# Mutating a minibinder against a tail assembly chaperone

The target was a tail assembly chaperone.

Target sequence: MRGQINLSLSDGKVIPLRFCTWSLKRFCKLQGIGPTQIGDALSGEDALDAIINLVRSAAEYPFYKEGKMPDFKEVDVCDWIDDMGGISSDKFKDIMAALSDSMNSGIEQPQTTSTEDGEVKKN

Starting minibinder: NDDDNLSPETRLRIPAVNGATKFLVREVLKHHGKKKAVKFAEDLLGYIEPYMVKKAFRRLQDMVKRVLN

Computed backbone of the complex, before any changes:
């Protein structure tokens, strides 16, 4: 599934994340911004808060999909980031990869370096 | 963003990837110095590259170079 990643915490807990249209919309709501401001928010003065809300929105998706309330708070998201080793960790790079993968809607096969291009006929 | 055949969903995600990448590289630069930030950025861009169209990825590389200069 595109944009999906499971975070495995050190205590064995697994946190499913989904980066999708819903989570991006939710991120904008949490940050109080519109879609045209997403890049600036994530690289600007409050970028740490934005990063936390980006992860939070992806973790909230499975709950809202099932008509439930999330069972975690913002501080828990911060704890997950710390548990994985922080924003410079390999696990956080996997989160960035999942976010990037969410841009590949409708594609069946992975596109490792093969996007040297010329093959993107359906986009 | 090229105005080629990118889906609306893809167009919304490029700014998010760009912004988050710049922030992460800047934080590593701030806390761990330039040598580690350059290595971190190369590794992170390697994780991202398979999922980006070529022109968008090159723009991201240029943005990261500016952060690291």
């Amino acid at each position: 599934m595109r944009g999906q990643i499971n975070l495995s915490l050190s205590d064995g807990k697994v946190i499913p994340l989904r980066f999708c249209t819903w989570s991006l919309k939710r991120f904008c709501k949490l940050q109080g911004i519109g879609p045209t401001q997403i890049g600036d928010a994530l690289s600007g003065e409050d970028a740490l808060d934005a990063i936390i809300n980006l992860v939070r929105s992806a973790a909230e998706y499975p709950f809202y999909k099932e008509g439930k309330m999330p069972d975690f708070k913002e501080v828990d998201v911060c704890d997950w980031i710390d548990d994985m080793g922080g924003i410079s960790s390999d696990k956080f790079k996997d989160i960035m990869a999942a976010l990037s993968d969410s841009m590949n809607s409708g594609i069946e096969q992975p596109q490792t370096t093969s996007t040297e291009d010329g093959e993107v006929k359906k986009n | 963003n090229d105005d080629d055949n990118l889906s609306p969903e893809t167009r919304l995600r490029i700014p998010a990837v760009n912004g988050a990448t710049k922030f992460l590289v800047r934080e590593v630069l701030k806390h761990h110095g330039k040598k580690k930030a350059v290595k971190f950025a190369e590794d992170l861009l390697g994780y991202i590259e398979p999922y980006m169209v070529k022109k968008a990825f090159r723009r991201l590389q240029d943005m990261v170079k500016r952060v690291l200069n």

All structures and binding outcomes here were computed predictions, so experiments might show something different.

## The start of helix 1 and the turn into helix 3

The first design changed the binder's threonine 10 to isoleucine and lysine 54 to asparagine. Thr10, in helix 1, hydrogen-bonded to the backbone of target Met103, while Lys54, in helix 3, had no stable contact with the target. Together, the mutations left predicted affinity about the same. Ile10 lost the hydrogen bond but rested against target Gly106, and binder Leu12 and Ile48 picked up target Pro35 and Met96, respectively. The gains may have offset the loss. The starting sequence remained the baseline, the best design so far and the one that received the next mutation.

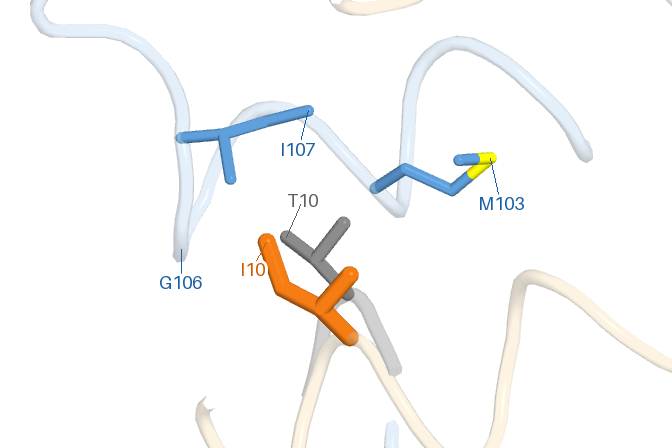
Threonine 10 to isoleucine near target Met103, Gly106 and Ile107, with the old side chain in gray, the new one in orange and target residues in blue. Only one of the repeated predictions is pictured each time, with dashes for its possible hydrogen bonds; the discussion ignores those that don't recur across predictions.

Next came binder glutamate 9 to phenylalanine. Glu9 only grazed target Cys20, Thr21, Ser102 and Ser105. The prediction was that this mutation greatly weakened binding. No reliable bound arrangement emerged, so contacts could not explain the loss, though a rigid aromatic ring may have fitted poorly at this edge. The mutation was dropped.

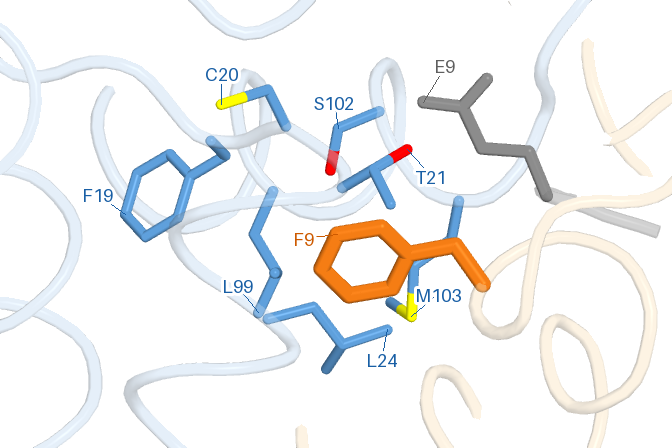
Glutamate 9 to phenylalanine, with target residues including Cys20, Thr21 and Ser102.

The following design changed binder valine 53 to serine, at a loop position with no lasting target contact. Predicted binding improved. Ser53 stayed clear of the target too, but binder Leu12 gained contact with target Pro35, and binder Ile48 with target Met96. A small polar residue may have suited the loop better. Those same contacts had appeared in the first design without a net benefit, however, so they did not settle the cause. Ser53 joined the baseline.

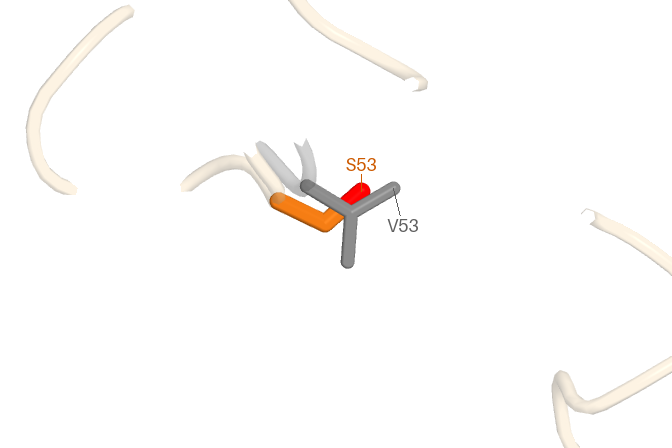
Valine 53 to serine, with no target residue near enough to be drawn.

## Helix 2 and the middle of helix 1

In the binder's helix 2, the next mutation was tyrosine 51 to arginine. Tyr51 lay against target Ala97, Ser100 and Asp101, and its backbone hydrogen-bonded to target Asn104. With arginine in place, the modelled binder appeared to fall far short of the baseline, and its position on the target became uncertain. A positive charge near target Asp101 might look attractive, but a flexible arginine probably could not cover this helical surface as the flat ring had. Tyr51 stayed.

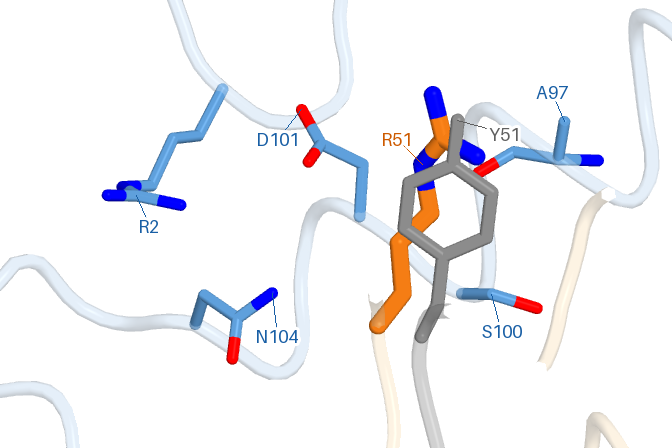
Tyrosine 51 to arginine, with target residues including Ala97, Ser100, Asp101 and Asn104.

Another design paired binder phenylalanine 40 to methionine with aspartate 43 to threonine. Both original residues touched target Lys93, and Phe40 also met target Ser88. The model returned severely impaired binding, with no dependable pose. Losing the ring's packing or the negative charge beside the lysine could have mattered, but the two effects could not be separated. Neither mutation was kept.

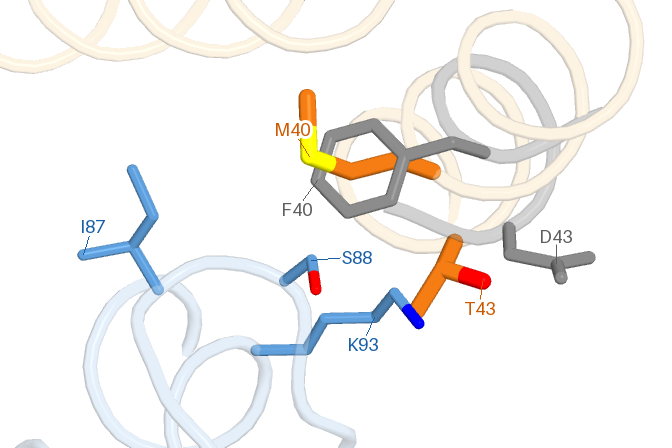
Phenylalanine 40 to methionine and aspartate 43 to threonine, overlaid on the earlier pose beside target Ile87, Ser88 and Lys93.

Binder alanine 16 to histidine was then combined with aspartate 43 to tryptophan. Ala16, in helix 1, brushed target Ile38, Leu42 and Leu99, while Asp43 leaned on target Lys93. The pair sharply decreased predicted affinity and left no trustworthy complex to inspect. Histidine may have been too large and polar for that hydrophobic spot, although the bulky tryptophan could also have been responsible. The baseline held.

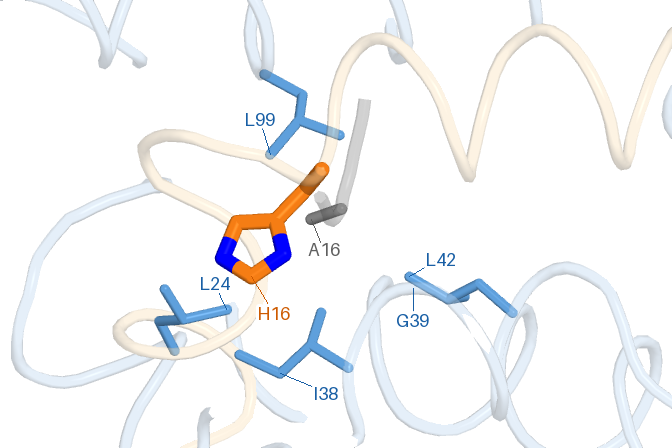
Alanine 16 to histidine, overlaid on the earlier pose near target Leu24, Ile38, Gly39, Leu42 and Leu99.

The next design changed binder leucine 44 to methionine. Leu44 sat in helix 2 against target Lys93 and Met96. Binding was predicted to weaken greatly, and the binder could no longer be placed with confidence. Both side chains are hydrophobic and similar in size, which suggested that leucine's branched shape mattered here. Leu44 was retained.

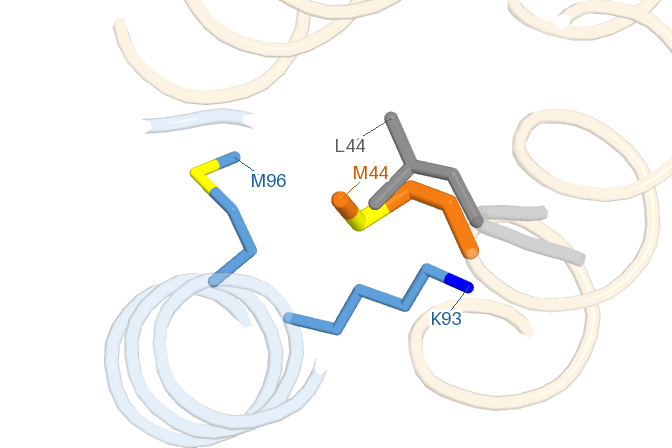
Leucine 44 to methionine beside target Lys93 and Met96.

In the binder's helix 1, alanine 20 to asparagine came with leucine 24 to phenylalanine. Ala20 touched target Met96, and binder Leu24 nestled among target Ile87, Phe92 and Met96. Computed binding after these mutations was much reduced, with no clear binding geometry. Both enlarged a side chain facing a hydrophobic patch, and asparagine added a polar group that is costly to bury. Either could have disturbed the fit, and both were discarded.

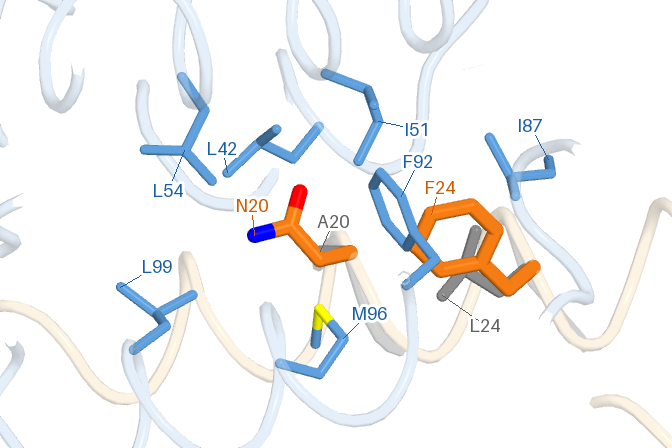
Alanine 20 to asparagine and leucine 24 to phenylalanine, overlaid on the earlier pose with target residues including Ile87, Phe92 and Met96.

A related design changed binder glycine 19 to proline and leucine 24 to isoleucine. Gly19 skimmed target Gly39, Leu42 and Ser43, while the leucine again met target Ile87, Phe92 and Met96. With this pair in place, the binder was predicted to underperform the baseline by a wide margin, and its pose was unresolved. Proline was a natural suspect because it interrupts a helix's backbone hydrogen bonds, but isoleucine's different branching could also have hurt. Neither was carried forward.

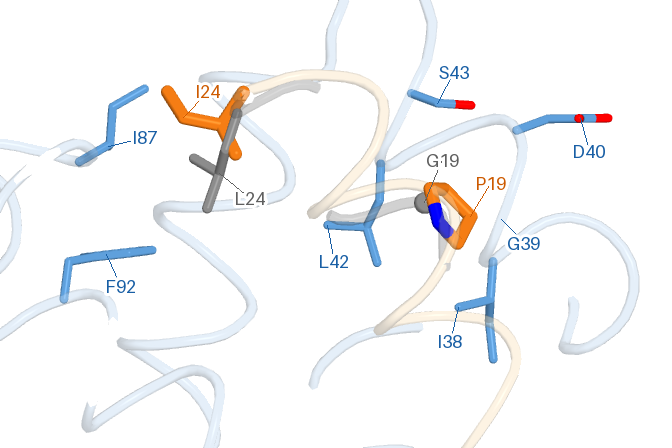
Glycine 19 to proline and leucine 24 to isoleucine, overlaid on the earlier pose with target residues including Gly39, Leu42, Ser43, Ile87 and Phe92.

## Position 47 and the early turns of helix 1

Binder proline 15 to glutamine was tried alongside tyrosine 47 to arginine. Pro15 lightly touched target Ile38 and Gly39, and Tyr47, in helix 2, lay against target Lys93 and Asp94. The model indicated improved binding. Arg47 formed salt bridges with target Asp90 and Asp94 and hydrogen-bonded to the Asp90 backbone, while still touching target Lys93. Gln15 made only glancing contacts. Elsewhere, binder Leu12 reached target Ile38 and binder Arg13 hydrogen-bonded to target Ser105, although binder Thr10 lost its packing against target Met103.

The salt bridges plausibly outweighed the like charges now close together, binder Arg47 with target Lys93 and binder Asp43 with target Asp90. Removing a proline from helix 1 may also have helped. Both mutations entered the baseline.

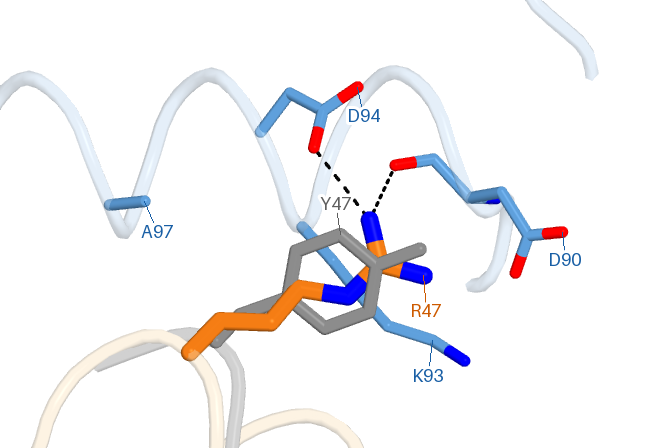
Tyrosine 47 to arginine among target Asp90, Lys93, Asp94 and Ala97.

The next design changed binder leucine 12 to isoleucine and arginine 47 to glutamine. Leu12 touched target Leu24, Pro35 and Ile38, while Arg47 bridged target Asp90 and Asp94. These mutations decreased predicted affinity. Gln47 kept only the contact with target Lys93. Ile12 lost target Leu24, which binder Arg13 picked up, and binder Tyr51 lost target Ala97. The missing salt bridges offered a likely explanation, though the altered packing could have contributed. Leu12 and Arg47 stayed.

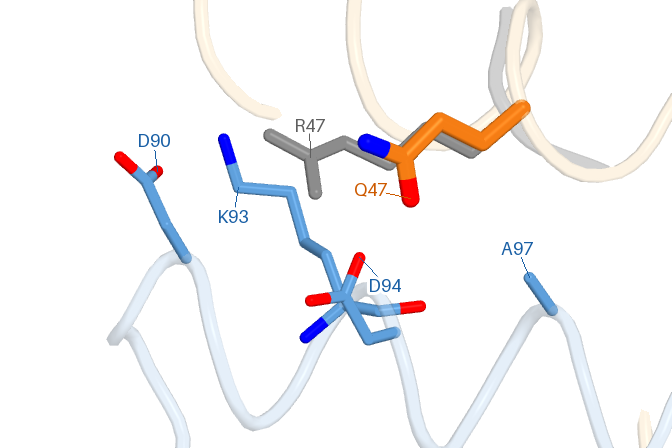
Arginine 47 to glutamine among target Asp90, Lys93, Asp94 and Ala97.

Then came binder glutamate 9 to leucine with arginine 13 to tryptophan. Glu9 just reached target Thr21. Arg13 lay against target Cys20, Ser102 and Met103, and hydrogen-bonded to target Thr21, Ser105 and the Ser102 backbone. The prediction was that the pair strengthened binding.

Leu9 settled against target Thr21, and Trp13 spread across target Phe19, Cys20, Leu24, Leu99, Ser102 and Met103, while binder Ile48 lost touch with target Ser100. Covering this largely hydrophobic patch with a broad ring probably repaid the lost hydrogen bonds, although neither mutation was tested alone. Position 9 evidently could hold a hydrophobic residue in this setting, so the earlier trouble with phenylalanine may have reflected size or shape. Both mutations joined the baseline.

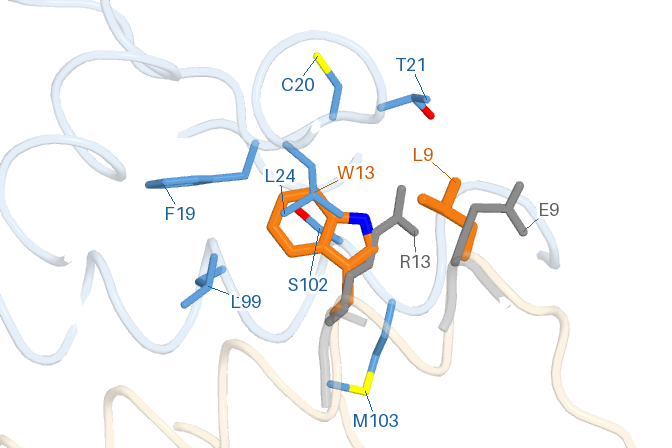
Glutamate 9 to leucine and arginine 13 to tryptophan, with target residues including Phe19, Thr21, Leu24, Leu99 and Met103.

## Along helices 2 and 3

In helix 2, binder glutamate 42 to lysine was paired with isoleucine 48 to leucine. Glu42 had no persistent target contact, and Ile48 touched target Met96. Predicted binding was essentially unchanged. Lys42 stayed off the target, while Leu48 kept target Met96 and added Ala97, suggesting that either hydrophobic shape could serve. The baseline stayed as it was.

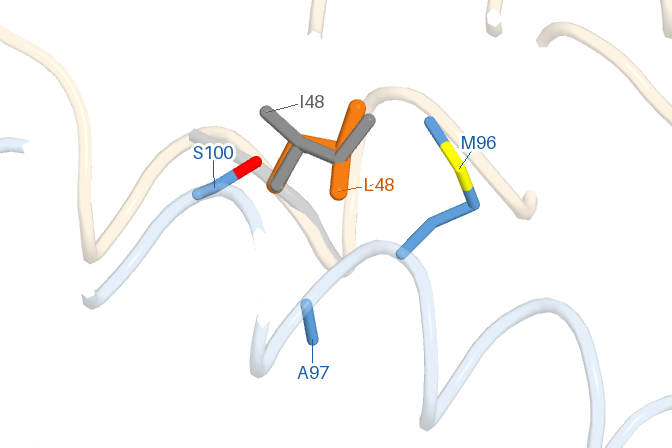
Isoleucine 48 to leucine beside target Met96, Ala97 and Ser100.

Binder glutamate 42 to lysine, at that same position outside the contact surface, was also tried alone. The modelled binder appeared to match the baseline. Lys42 again found no steady partner on the target, which probably explained why reversing the charge mattered so little. It was not adopted.

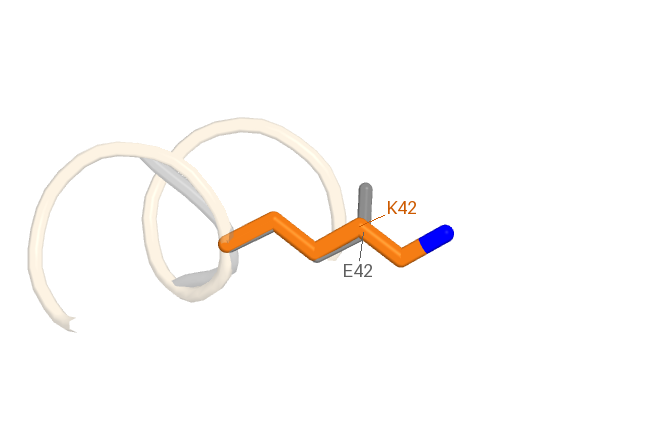
Glutamate 42 to lysine, with no target residue near enough to be drawn.

In helix 3, binder valine 67 to isoleucine altered another residue that made no stable target contact. The model reported about the same binding. Ile67 also remained apart from the target, so its extra carbon presumably had nothing to add to the interface. Val67 stayed.

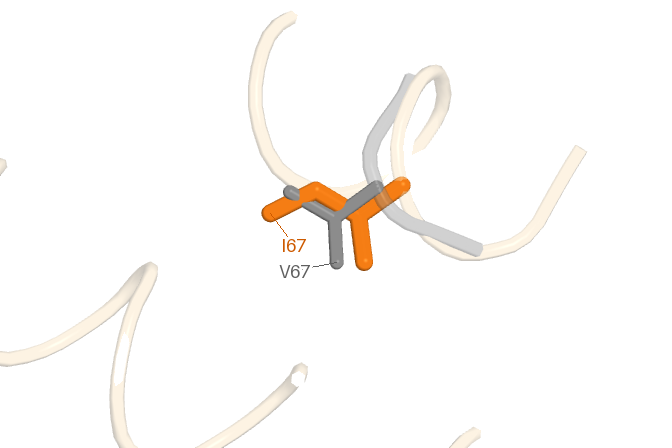
Valine 67 to isoleucine, with no target residue near enough to be drawn.

Back in helix 2, a design combined binder phenylalanine 40 to leucine with tyrosine 51 to histidine. Phe40 met target Ser88 and Lys93, while Tyr51 covered target Ala97, Ser100 and Asp101 and made its backbone hydrogen bond to target Asn104. The pair greatly decreased predicted affinity.

Leu40 kept the same partners. His51 gained a hydrogen bond to target Asp101 but lost target Ala97 and Asn104. Binder Ile48 also lost target Met96, and the charge of binder Arg47 no longer sat close to target Lys93. Smaller side chains may have covered the target less completely, a cost that the new hydrogen bond did not repay. The blame could not be divided, and both mutations were dropped.

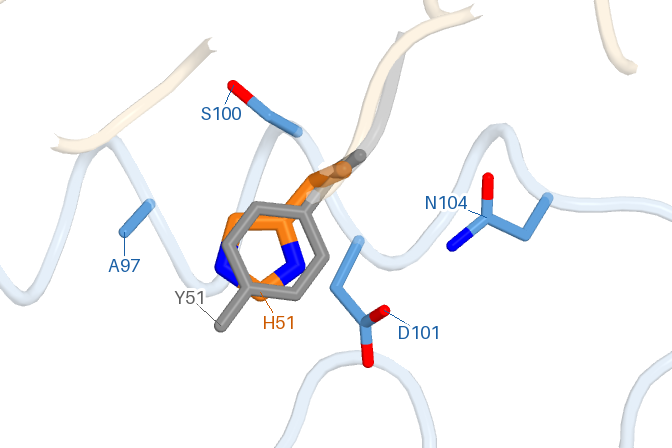
Tyrosine 51 to histidine beside target Ala97, Ser100, Asp101 and Asn104.

Another design changed binder aspartate 43 to glycine. Asp43 touched target Lys93 and formed a salt bridge with it, but also sat near the negative charge of target Asp90. The prediction was that binding stayed about the same. Gly43 scarcely reached the lysine, binder Arg47 lost its salt bridge and hydrogen bond to target Asp90, and binder Leu9 lost target Thr21. Relief of the charge repulsion may have balanced these losses. The baseline kept Asp43.

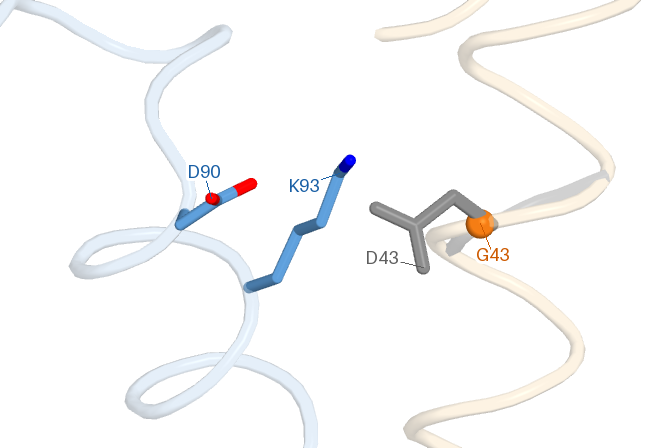
Aspartate 43 to glycine beside target Asp90 and Lys93.

## The interface as a whole

The best design carried glutamate 9 to leucine, arginine 13 to tryptophan, proline 15 to glutamine, tyrosine 47 to arginine and valine 53 to serine. It was predicted to bind far better than the starting minibinder, with a confidently modelled interface.

Final sequence: NDDDNLSPLTRLWIQAVNGATKFLVREVLKHHGKKKAVKFAEDLLGRIEPYMSKKAFRRLQDMVKRVLN

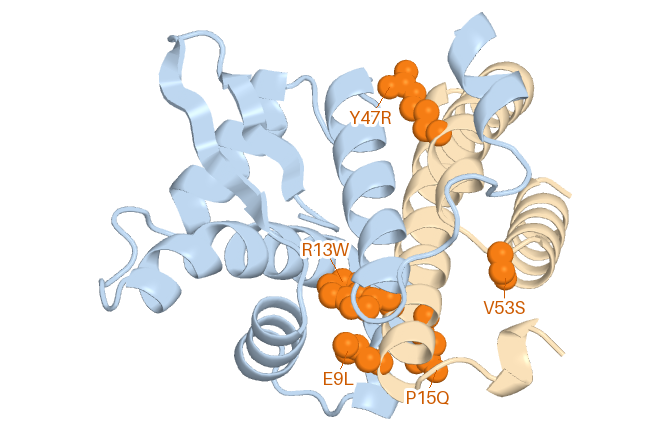
The whole final complex, with the target in pale blue, the binder in pale orange and side chains that differ from the start as orange spheres.

The predictions favored a binder whose helix 1 presented a closely fitted hydrophobic face. Binder Trp13, introduced together with Leu9, covered the patch around target Phe19, Leu99 and Met103. Binder Leu12, Val17, Phe23 and Leu24 extended that face, although Val17 and Phe23 were never varied. Small residues at binder positions 16, 19 and 20 looked safest, with the caveat that each was replaced only alongside another mutation.

On helix 2, the predictions favored keeping binder Leu44 against target Lys93 and Met96, binder Tyr51 over target Ala97, Ser100 and Asp101, and probably the aromatic ring at position 40. Arginine at position 47 appeared to suit target Asp90 and Asp94. Away from the contacts, serine was preferred to valine at binder position 53, while the mutations at 42 and 67 made little difference.

The changes to avoid, on these predictions, were phenylalanine at binder position 9, methionine at 44 and arginine at 51, and more tentatively proline or extra bulk in the middle of helix 1. This target seemed to select for shape as much as for hydrophobicity, so even a conservative swap in the packed center could be costly.